An arginine projects from a helix of the target, a 3'-5' exonuclease domain-containing protein from Lolium, close to the exposed edge of a β-sheet. A 64-residue minibinder was modelled across this site and altered by one or two substitutions at a time. All structures and binding effects described here were computed, and only experiments could confirm them.

Target sequence: MVNLARTLDFPRSEVYYDVMEKMNFKVVGLDCEFSDPRKGNQRAAVLQLSVAQHTLVFHIVHVDEVPQLLIDFLADKNIRFYDTAIHNDVNMLHTYGIIIPSAINLQQILQNPIPNKQTPSLYDLVNHYIGTSLEKKKMFSYKKNKPPKTVNELEEEALIFGWGDFPLSHKQLQYAALDARLGFELGRRHF

Starting binder: MRILAYLLSDSEDEDGHLSARLTIVGVDDDGNIHTFIQFYSSDDDDDDDDDVEFLNLFRRLRLR

The predicted pose of the binder on its target:
């Protein structure tokens, strides 16, 4: 008999467990993407966790129940989760029963390298402290007073607002995985 | 089918070639779990410059 309990066992399956076991250290990059705020109450739609060469992109909005192994992993006080503006991510994850006691805001622990900018971006921090030349790809193009949209504009809008839909596009997946990986790379370098 | 998760794992071979494995996990209407694996390579570019740039970025991050 295949039942709902077996379906829920999948998120605790060998795939997620194998990733968590291969996390042989206490630093994790964390990021979230959010559902379309124009279509109701916004939720965290995607949760990304990055450790070394591995990045999990979890479509949290599509699960019936968040796996207990994932909840326990996020609640471990000995694991440091790094992101920019991480407080917003943690707050939005509360509705899933997720608590992250050791969430660290990179913008609070690193000096701001950009003169005359109040809050550095993740890319500002990475470019300065790691020495890259990253430019955030423009996934969003909003045009004032432009009712008709081209095919390219509709595709860009789906990339920005379509995080609640599956499958993720190739560009969405790369964007989501990169941001979490950058949090890990900053976090592991003396934070 | 409903996609639940993606696991991206990048690597560099002995010759410096970059690759990534994408494991996609989904569930069908009967509750059965399905796993799909895709590979990306610096040599295997099918018109998507984003894949090459993505792999080169991970290489630069590892070296620093």
């Amino acid at each position: 008999m295949v039942n709902l309990a077996r379906t829920l066992d999948f998120p605790r399956s060998e795939v997620y467990y194998d990733v968590m076991e291969k996390m042989n250290f206490k630093v994790v990059g964390l990021d979230c993407e959010f559902s379309d705020p124009r279509k109701g109450n916004q939720r965290a739609a995607v949760l990304q966790l990055s450790v070394a060469q591995h990045t999990l992109v979890f479509h949290i909005v599509h699960v019936d129940e968040v796996p207990q192994l994932l909840i326990d992993f996020l609640a471990d006080k000995n694991i440091r989760f790094y992101d920019t503006a991480i407080h917003n991510d943690v707050n939005m994850l509360h509705t899933y029963g997720i608590i992250i006691p050791s969430a660290i805001n990179l913008q609070q622990i690193l000096q701001n390298p950009i003169p005359n900018k109040q809050t550095p971006s993740l890319y500002d921090l990475v470019n300065h402290y790691i020495g890259t030349s990253l430019e955030k790809k423009k996934m969003f193009s909003y045009k004032k007073n432009k009712p008709p949209k081209t095919v390219n504009e509709l595709e860009e809008e789906a990339l920005i607002f379509g995080w609640g839909d599956f499958p993720l596009s190739h560009k969405q997946l790369q964007y989501a995985a990169l941001d979490a990986r950058l949090g890990f790379e900053l976090g592991r370098r003396h934070f | 089918m409903r996609i639940l998760a993606y696991l991206l794992s990048d690597s560099e071979d002995e010759d410096g070639h970059l690759s990534a494995r994408l494991t996609i996990v989904g569930v069908d209407d009967d509750g059965n779990i399905h796993t799909f694996i895709q590979f990306y390579s610096s040599d295997d570019d099918d018109d998507d410059d984003d894949d090459v740039e993505f792999l080169n970025l991970f290489r630069r991050l590892r070296l620093r």

The binder's first strand paired with the target's sheet edge from Gln53 to His59, placing binder Asp10 in a salt bridge with that arginine, Arg181. The binder's helix lay along the target helix bearing Gln174, Leu178 and Leu182. Each design was compared with the baseline, meaning the best sequence up to that point.

The first design combined Thr23Val with Phe58Met, and predicted binding was stronger. On the binder's helix, Phe58 had rested against target Leu178 and Arg181, whereas the slimmer, more flexible methionine kept only Arg181. In the second strand, Thr23 had made no lasting contact, and valine just grazed target Arg12. These contacts did not clearly explain the gain or show which substitution supplied it. Both entered the baseline.

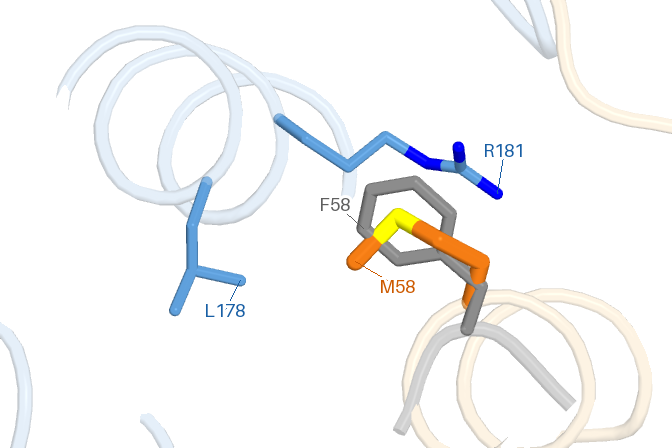
Phe58Met, with the old side chain in gray, the new one in orange, and target Leu178 and Arg181 in blue. Here and below, any dashes link polar atoms that lie close in one sampled model; a bond that most other predictions lack is treated as absent in the text.

With Leu57Asn and Leu61Asn in the binder's helix, predicted affinity fell. Leu57 had covered target Leu134 and Leu178, while Leu61 had nestled among Ile130, Leu182 and Glu185. In a shifted pose, Asn57 hydrogen-bonded to target Gln174, Asn61 met Leu178, and the backbone bonds from position 61 to target Arg188 and Arg189 disappeared. Asparagine is close to leucine in size but polar, so it probably made a poor partner for this largely hydrophobic patch. The leucines stayed.

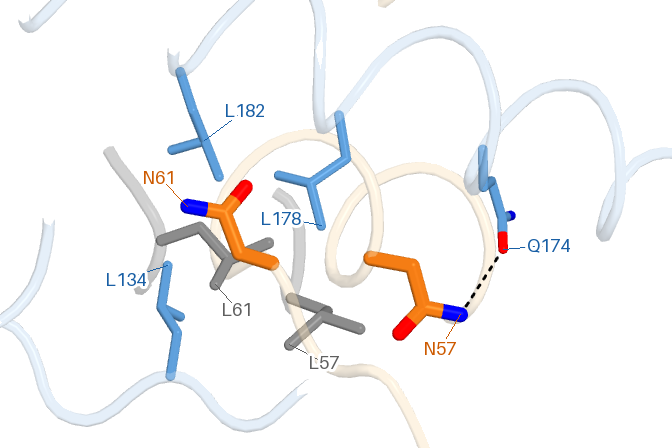
Leu57Asn and Leu61Asn near target Leu134, Gln174, Leu178 and Leu182, with the old binder overlaid on the new pose.

Arg2Met and Arg64Thr, at opposite ends of the binder, left predicted binding about the same. Methionine preserved Arg2's contacts with target His62 and Phe166, though not its hydrogen bond to the His62 backbone. Threonine gave up Arg64's contacts with target Ile130 and Gly131 but still hydrogen-bonded to Arg189. Neither binder arginine appeared essential, but the baseline was not replaced.

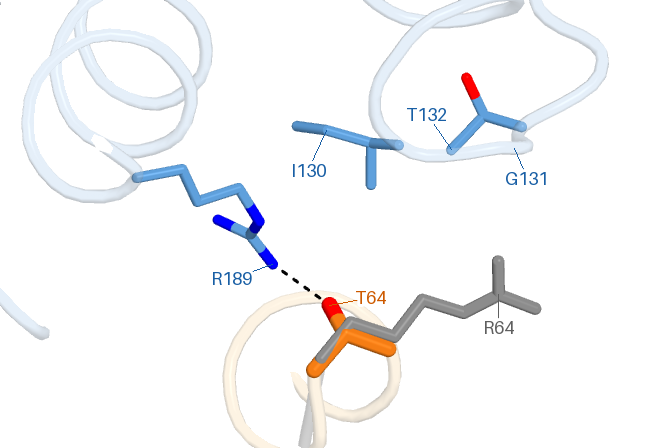
Arg64Thr beside target Ile130, Gly131, Thr132 and Arg189.

The design carrying Met1Arg and Asp10Leu came out far behind in the prediction. Binder residue 1 only brushed target Phe166 in either form. Leu10 maintained the backbone hydrogen bond to target Gln53, but lost aspartate's packing against that residue and its salt bridge to Arg181. Removing the arginine's charged partner was the likelier cause, although the two substitutions were not separated. Both were discarded.

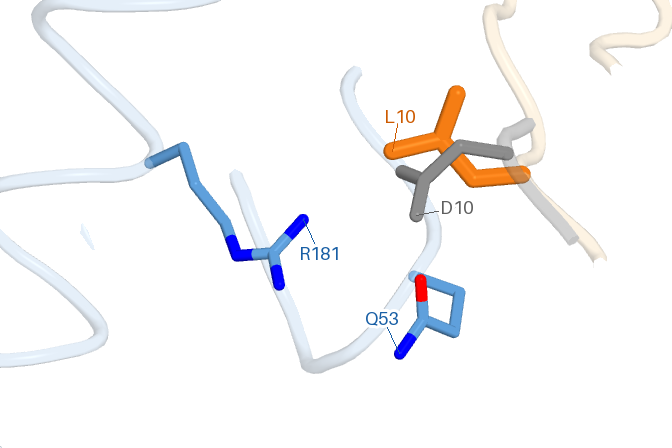
Asp10Leu with target Gln53 and Arg181.

Pairing Asp10Gly with Arg64Met weakened predicted binding. Glycine also held the backbone bond to target Gln53 while offering Arg181 no charge, and its flexibility generally suits strands poorly. At the binder's tail, methionine lay against target Ile130 and Leu182 without arginine's hydrogen bond to the Ile130 backbone. Binder Asp51 also lost hold of target His170. The missing acid was again a plausible contributor, and neither substitution was kept.

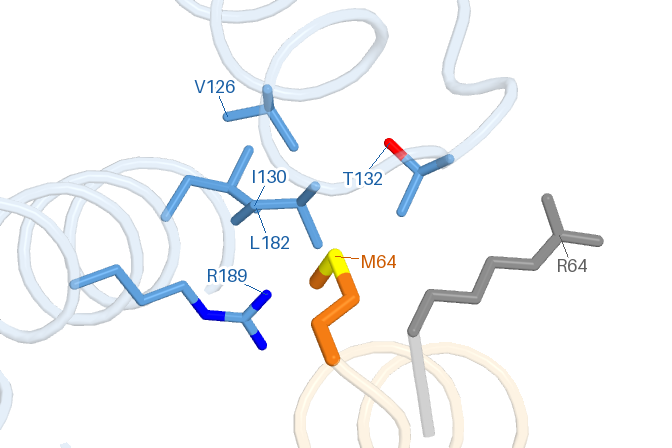
Arg64Met among target Val126, Ile130, Thr132, Leu182 and Arg189, with the old binder overlaid on the new pose.

When Arg2Met was joined by Leu4Pro in the first strand, predicted affinity fell sharply. Binder Leu4 had touched target Leu8 and His62. Proline instead met target His59, His62 and Phe166, and retained a backbone bond to His59. Nearby, binder Met2 lacked arginine's contacts with His62, and binder Ile3 parted from Phe166. Proline has no amide hydrogen and restricts the backbone, so it may have distorted the paired strand, a reading consistent with the earlier tolerance of Arg2Met. The baseline stood.

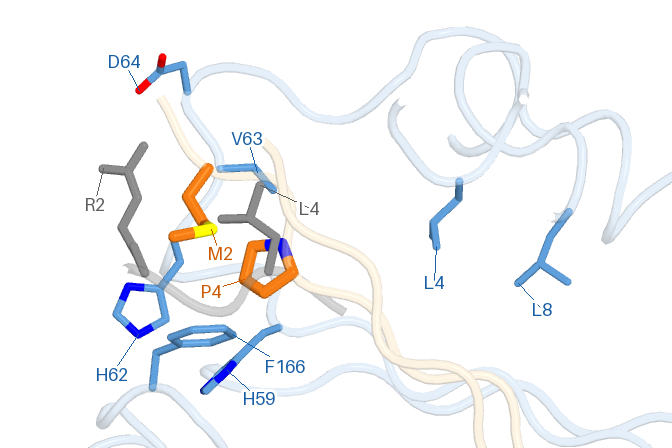
Leu4Pro and Arg2Met near target Leu8, His59, His62 and Phe166.

On its own, Ser42Thr came out ahead in the prediction. Neither serine nor threonine made a persistent target contact from this binder loop, but elsewhere binder Val25 gained a contact with target Thr7. Threonine's extra methyl group may have adjusted the loop and its neighboring strands, although the contacts offered no direct explanation. Thr42 joined Val23 and Met58 in the baseline.

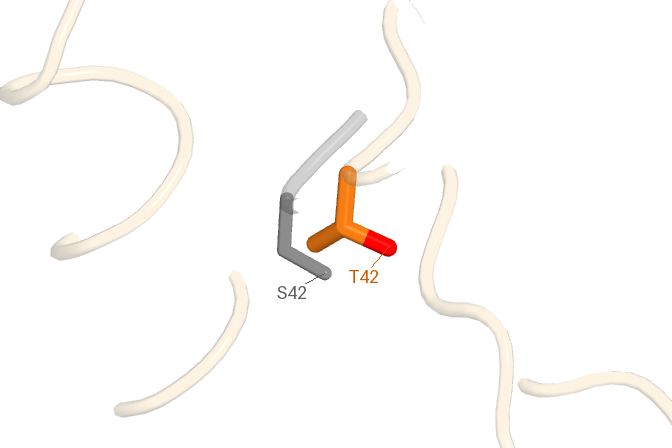
Ser42Thr, with no target residue near enough to be shown.

Leu7Phe, in the binder's first strand, made no appreciable difference to predicted affinity. Leucine had sat against target Phe10 and Leu56. The aromatic ring kept Leu56, left Phe10, and reached target Arg12, Tyr16, His54 and Thr55. Touching more of the target did not in itself make a better design, and leucine was retained.

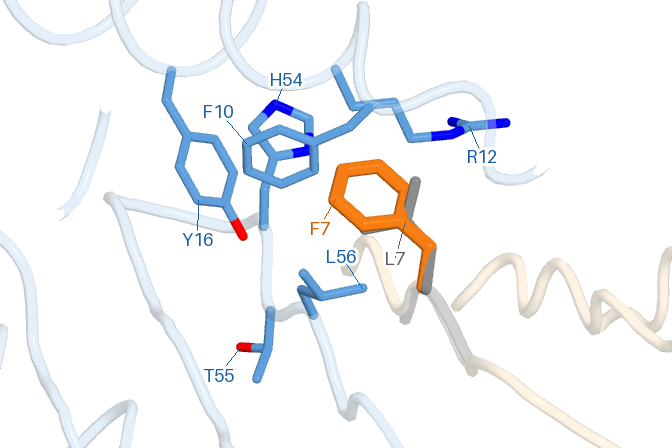
Leu7Phe amid target Phe10, Arg12, Tyr16, His54, Thr55 and Leu56.

A design with Asp10Glu and Arg21Glu finished level with the baseline in the prediction. Glu10 no longer packed against target Gln53, yet preserved both the backbone bond to it and the salt bridge to Arg181. Binder position 21, in the second strand, had no regular target partner with either charge. The result suggested that a longer acid could do aspartate's job, though the pair was not adopted.

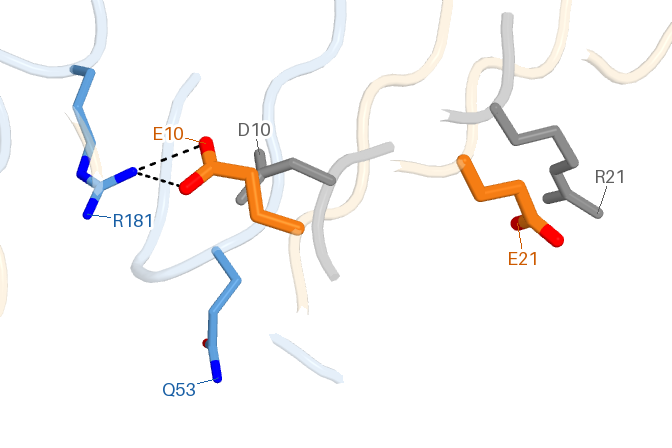
Asp10Glu and Arg21Glu, shown with target Gln53 and Arg181.

Together, Ile33Met and Met58Gln were expected to reduce affinity greatly. In the binder's third strand, methionine kept isoleucine's contact with target Asn3 and added Thr7, while binder Val25 moved from Thr7 to target Phe10. On the binder's helix, Gln58 touched target Pro167 instead of Arg181. Both phenylalanine and methionine had lain against that arginine, so a polar amide may have been less suited to its hydrocarbon stem. A cost from Ile33Met could not be excluded, and both were dropped.

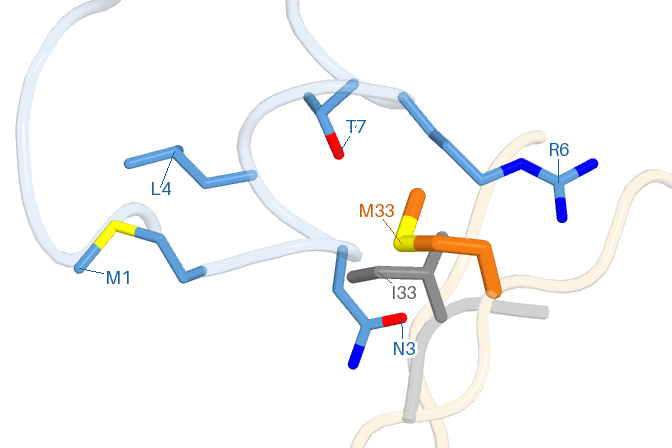
Ile33Met beside target Met1, Asn3, Leu4, Arg6 and Thr7.

After Leu7Ile and Ile33Trp, predicted binding was essentially unchanged. Isoleucine only skimmed target Thr55 and Leu56, where leucine had sat firmly against Phe10 and Leu56. At binder position 33, tryptophan exchanged target Asn3 for Arg12. Both positions seemed tolerant of different hydrophobic shapes, unless opposing effects cancelled. The baseline remained as it was.

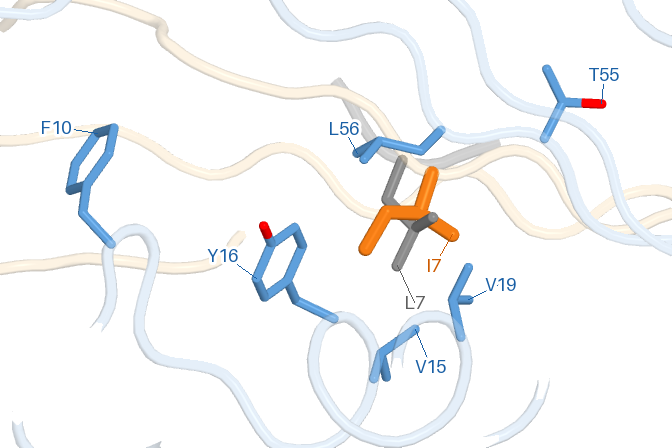
Leu7Ile near target Phe10, Tyr16, Thr55 and Leu56.

Tested alone, Asp10Glu held predicted affinity about steady. As before, the backbone bond to target Gln53 and the salt bridge to Arg181 survived, while the packing against Gln53 did not. Set beside the leucine and glycine designs, this implied that negative charge mattered more here than side-chain length. Aspartate stayed in place.

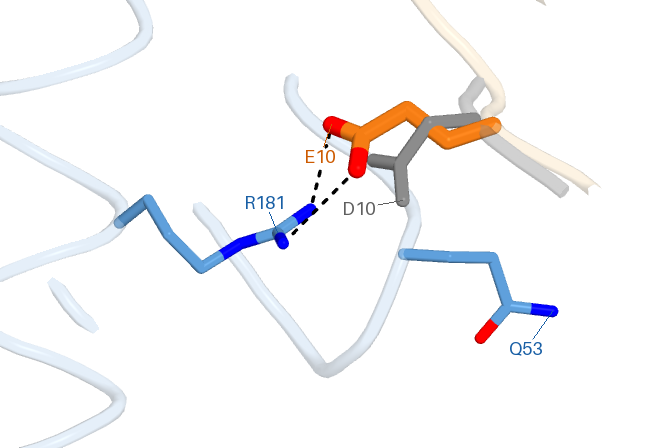
Asp10Glu with target Gln53 and Arg181.

Predicted binding was weaker with Leu4Ala. Alanine preserved the backbone bond to target His59 and touched the target's own Leu4, but lost leucine's contact with target His62. Binder Arg2 stopped packing against that histidine too. Strand pairing apparently benefited from a side chain large enough to reach His62, so the binder kept its leucine.

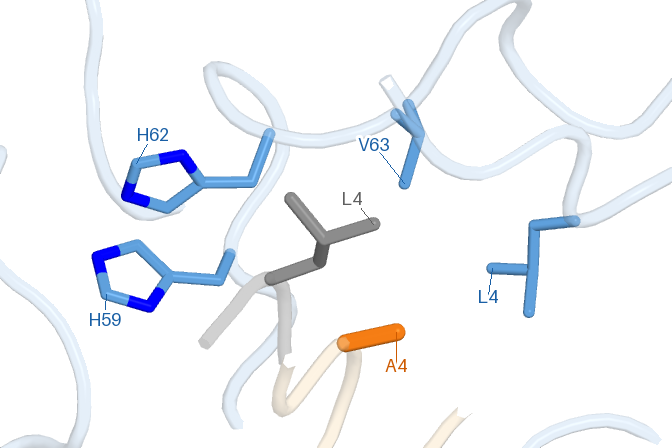
Binder Leu4Ala beside target Leu4, His59, His62 and Val63.

Phe39Arg, in the binder's third strand, neither raised nor lowered predicted affinity noticeably. Neither side chain engaged the target consistently, which probably explained why exchanging an aromatic ring for a charge mattered so little. Binder Val25 picked up a contact with target Phe10, but the substitution was not carried forward.

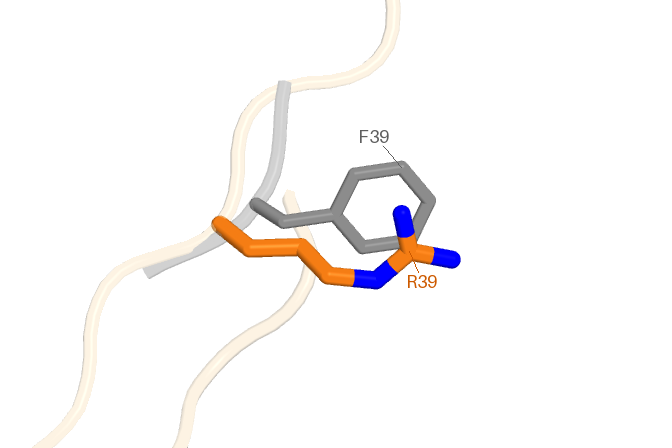
Phe39Arg, with no target residue close enough to appear.

With Val52Ala in the binder's helix, the prediction was again about even. Alanine generally favors helices more than valine does, but neither residue made a stable target contact here. Binder Val25 lost its contact with target Thr7 at no evident cost, casting doubt on that contact as the reason for the Ser42Thr gain. Valine was kept.

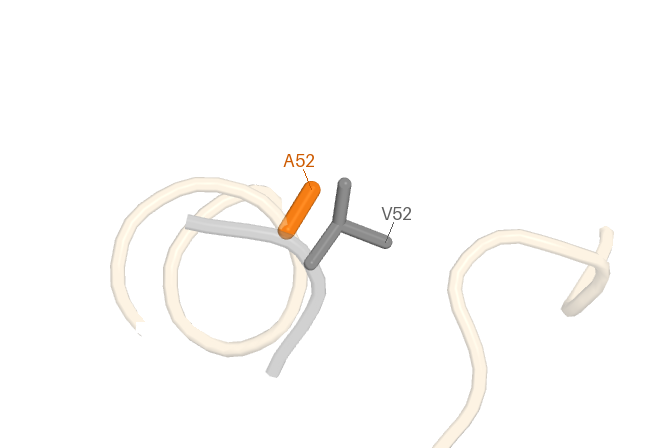
Val52Ala, with no target residue within drawing range.

The best design overall carried Thr23Val, Ser42Thr and Phe58Met. It came out ahead of the starting binder in the prediction, and its interface was modelled with confidence.

Final binder: MRILAYLLSDSEDEDGHLSARLVIVGVDDDGNIHTFIQFYSTDDDDDDDDDVEFLNLMRRLRLR

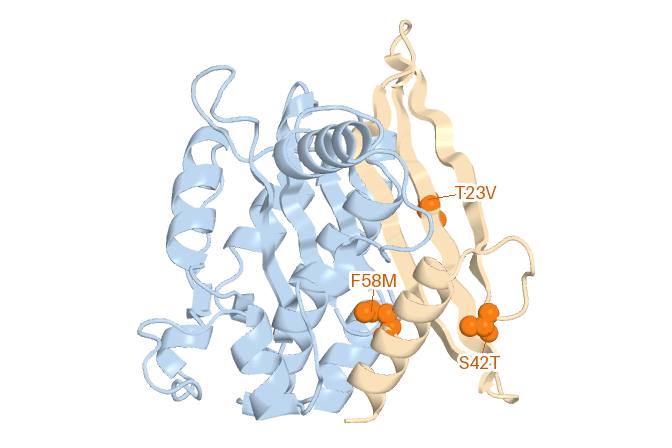
The final complex, with the target in pale blue, the binder in pale orange, and the side chains that differ from the start as orange spheres.

Against this target, the predictions favored a binder strand whose positions 4, 6, 8 and 10 paired through the backbone with target His59, Val57, Thr55 and Gln53. Along it, they preferred leucine at position 4 to cover target His62, and either aspartate or glutamate at position 10 to meet Arg181. On the binder's helix, they favored leucines at 57 and 61 for the hydrophobic patch around target Ile130, Leu134, Leu178 and Leu182, and a nonpolar residue at 58 against Arg181. Methionine there was favored in combination with Val23, and Thr42 helped from outside the interface. Binder positions 7, 21, 39 and 52 appeared permissive. The changes to avoid, several of them seen only in pairs, were proline or alanine at 4, loss of the acid at 10, and polar amides at 57, 58 and 61.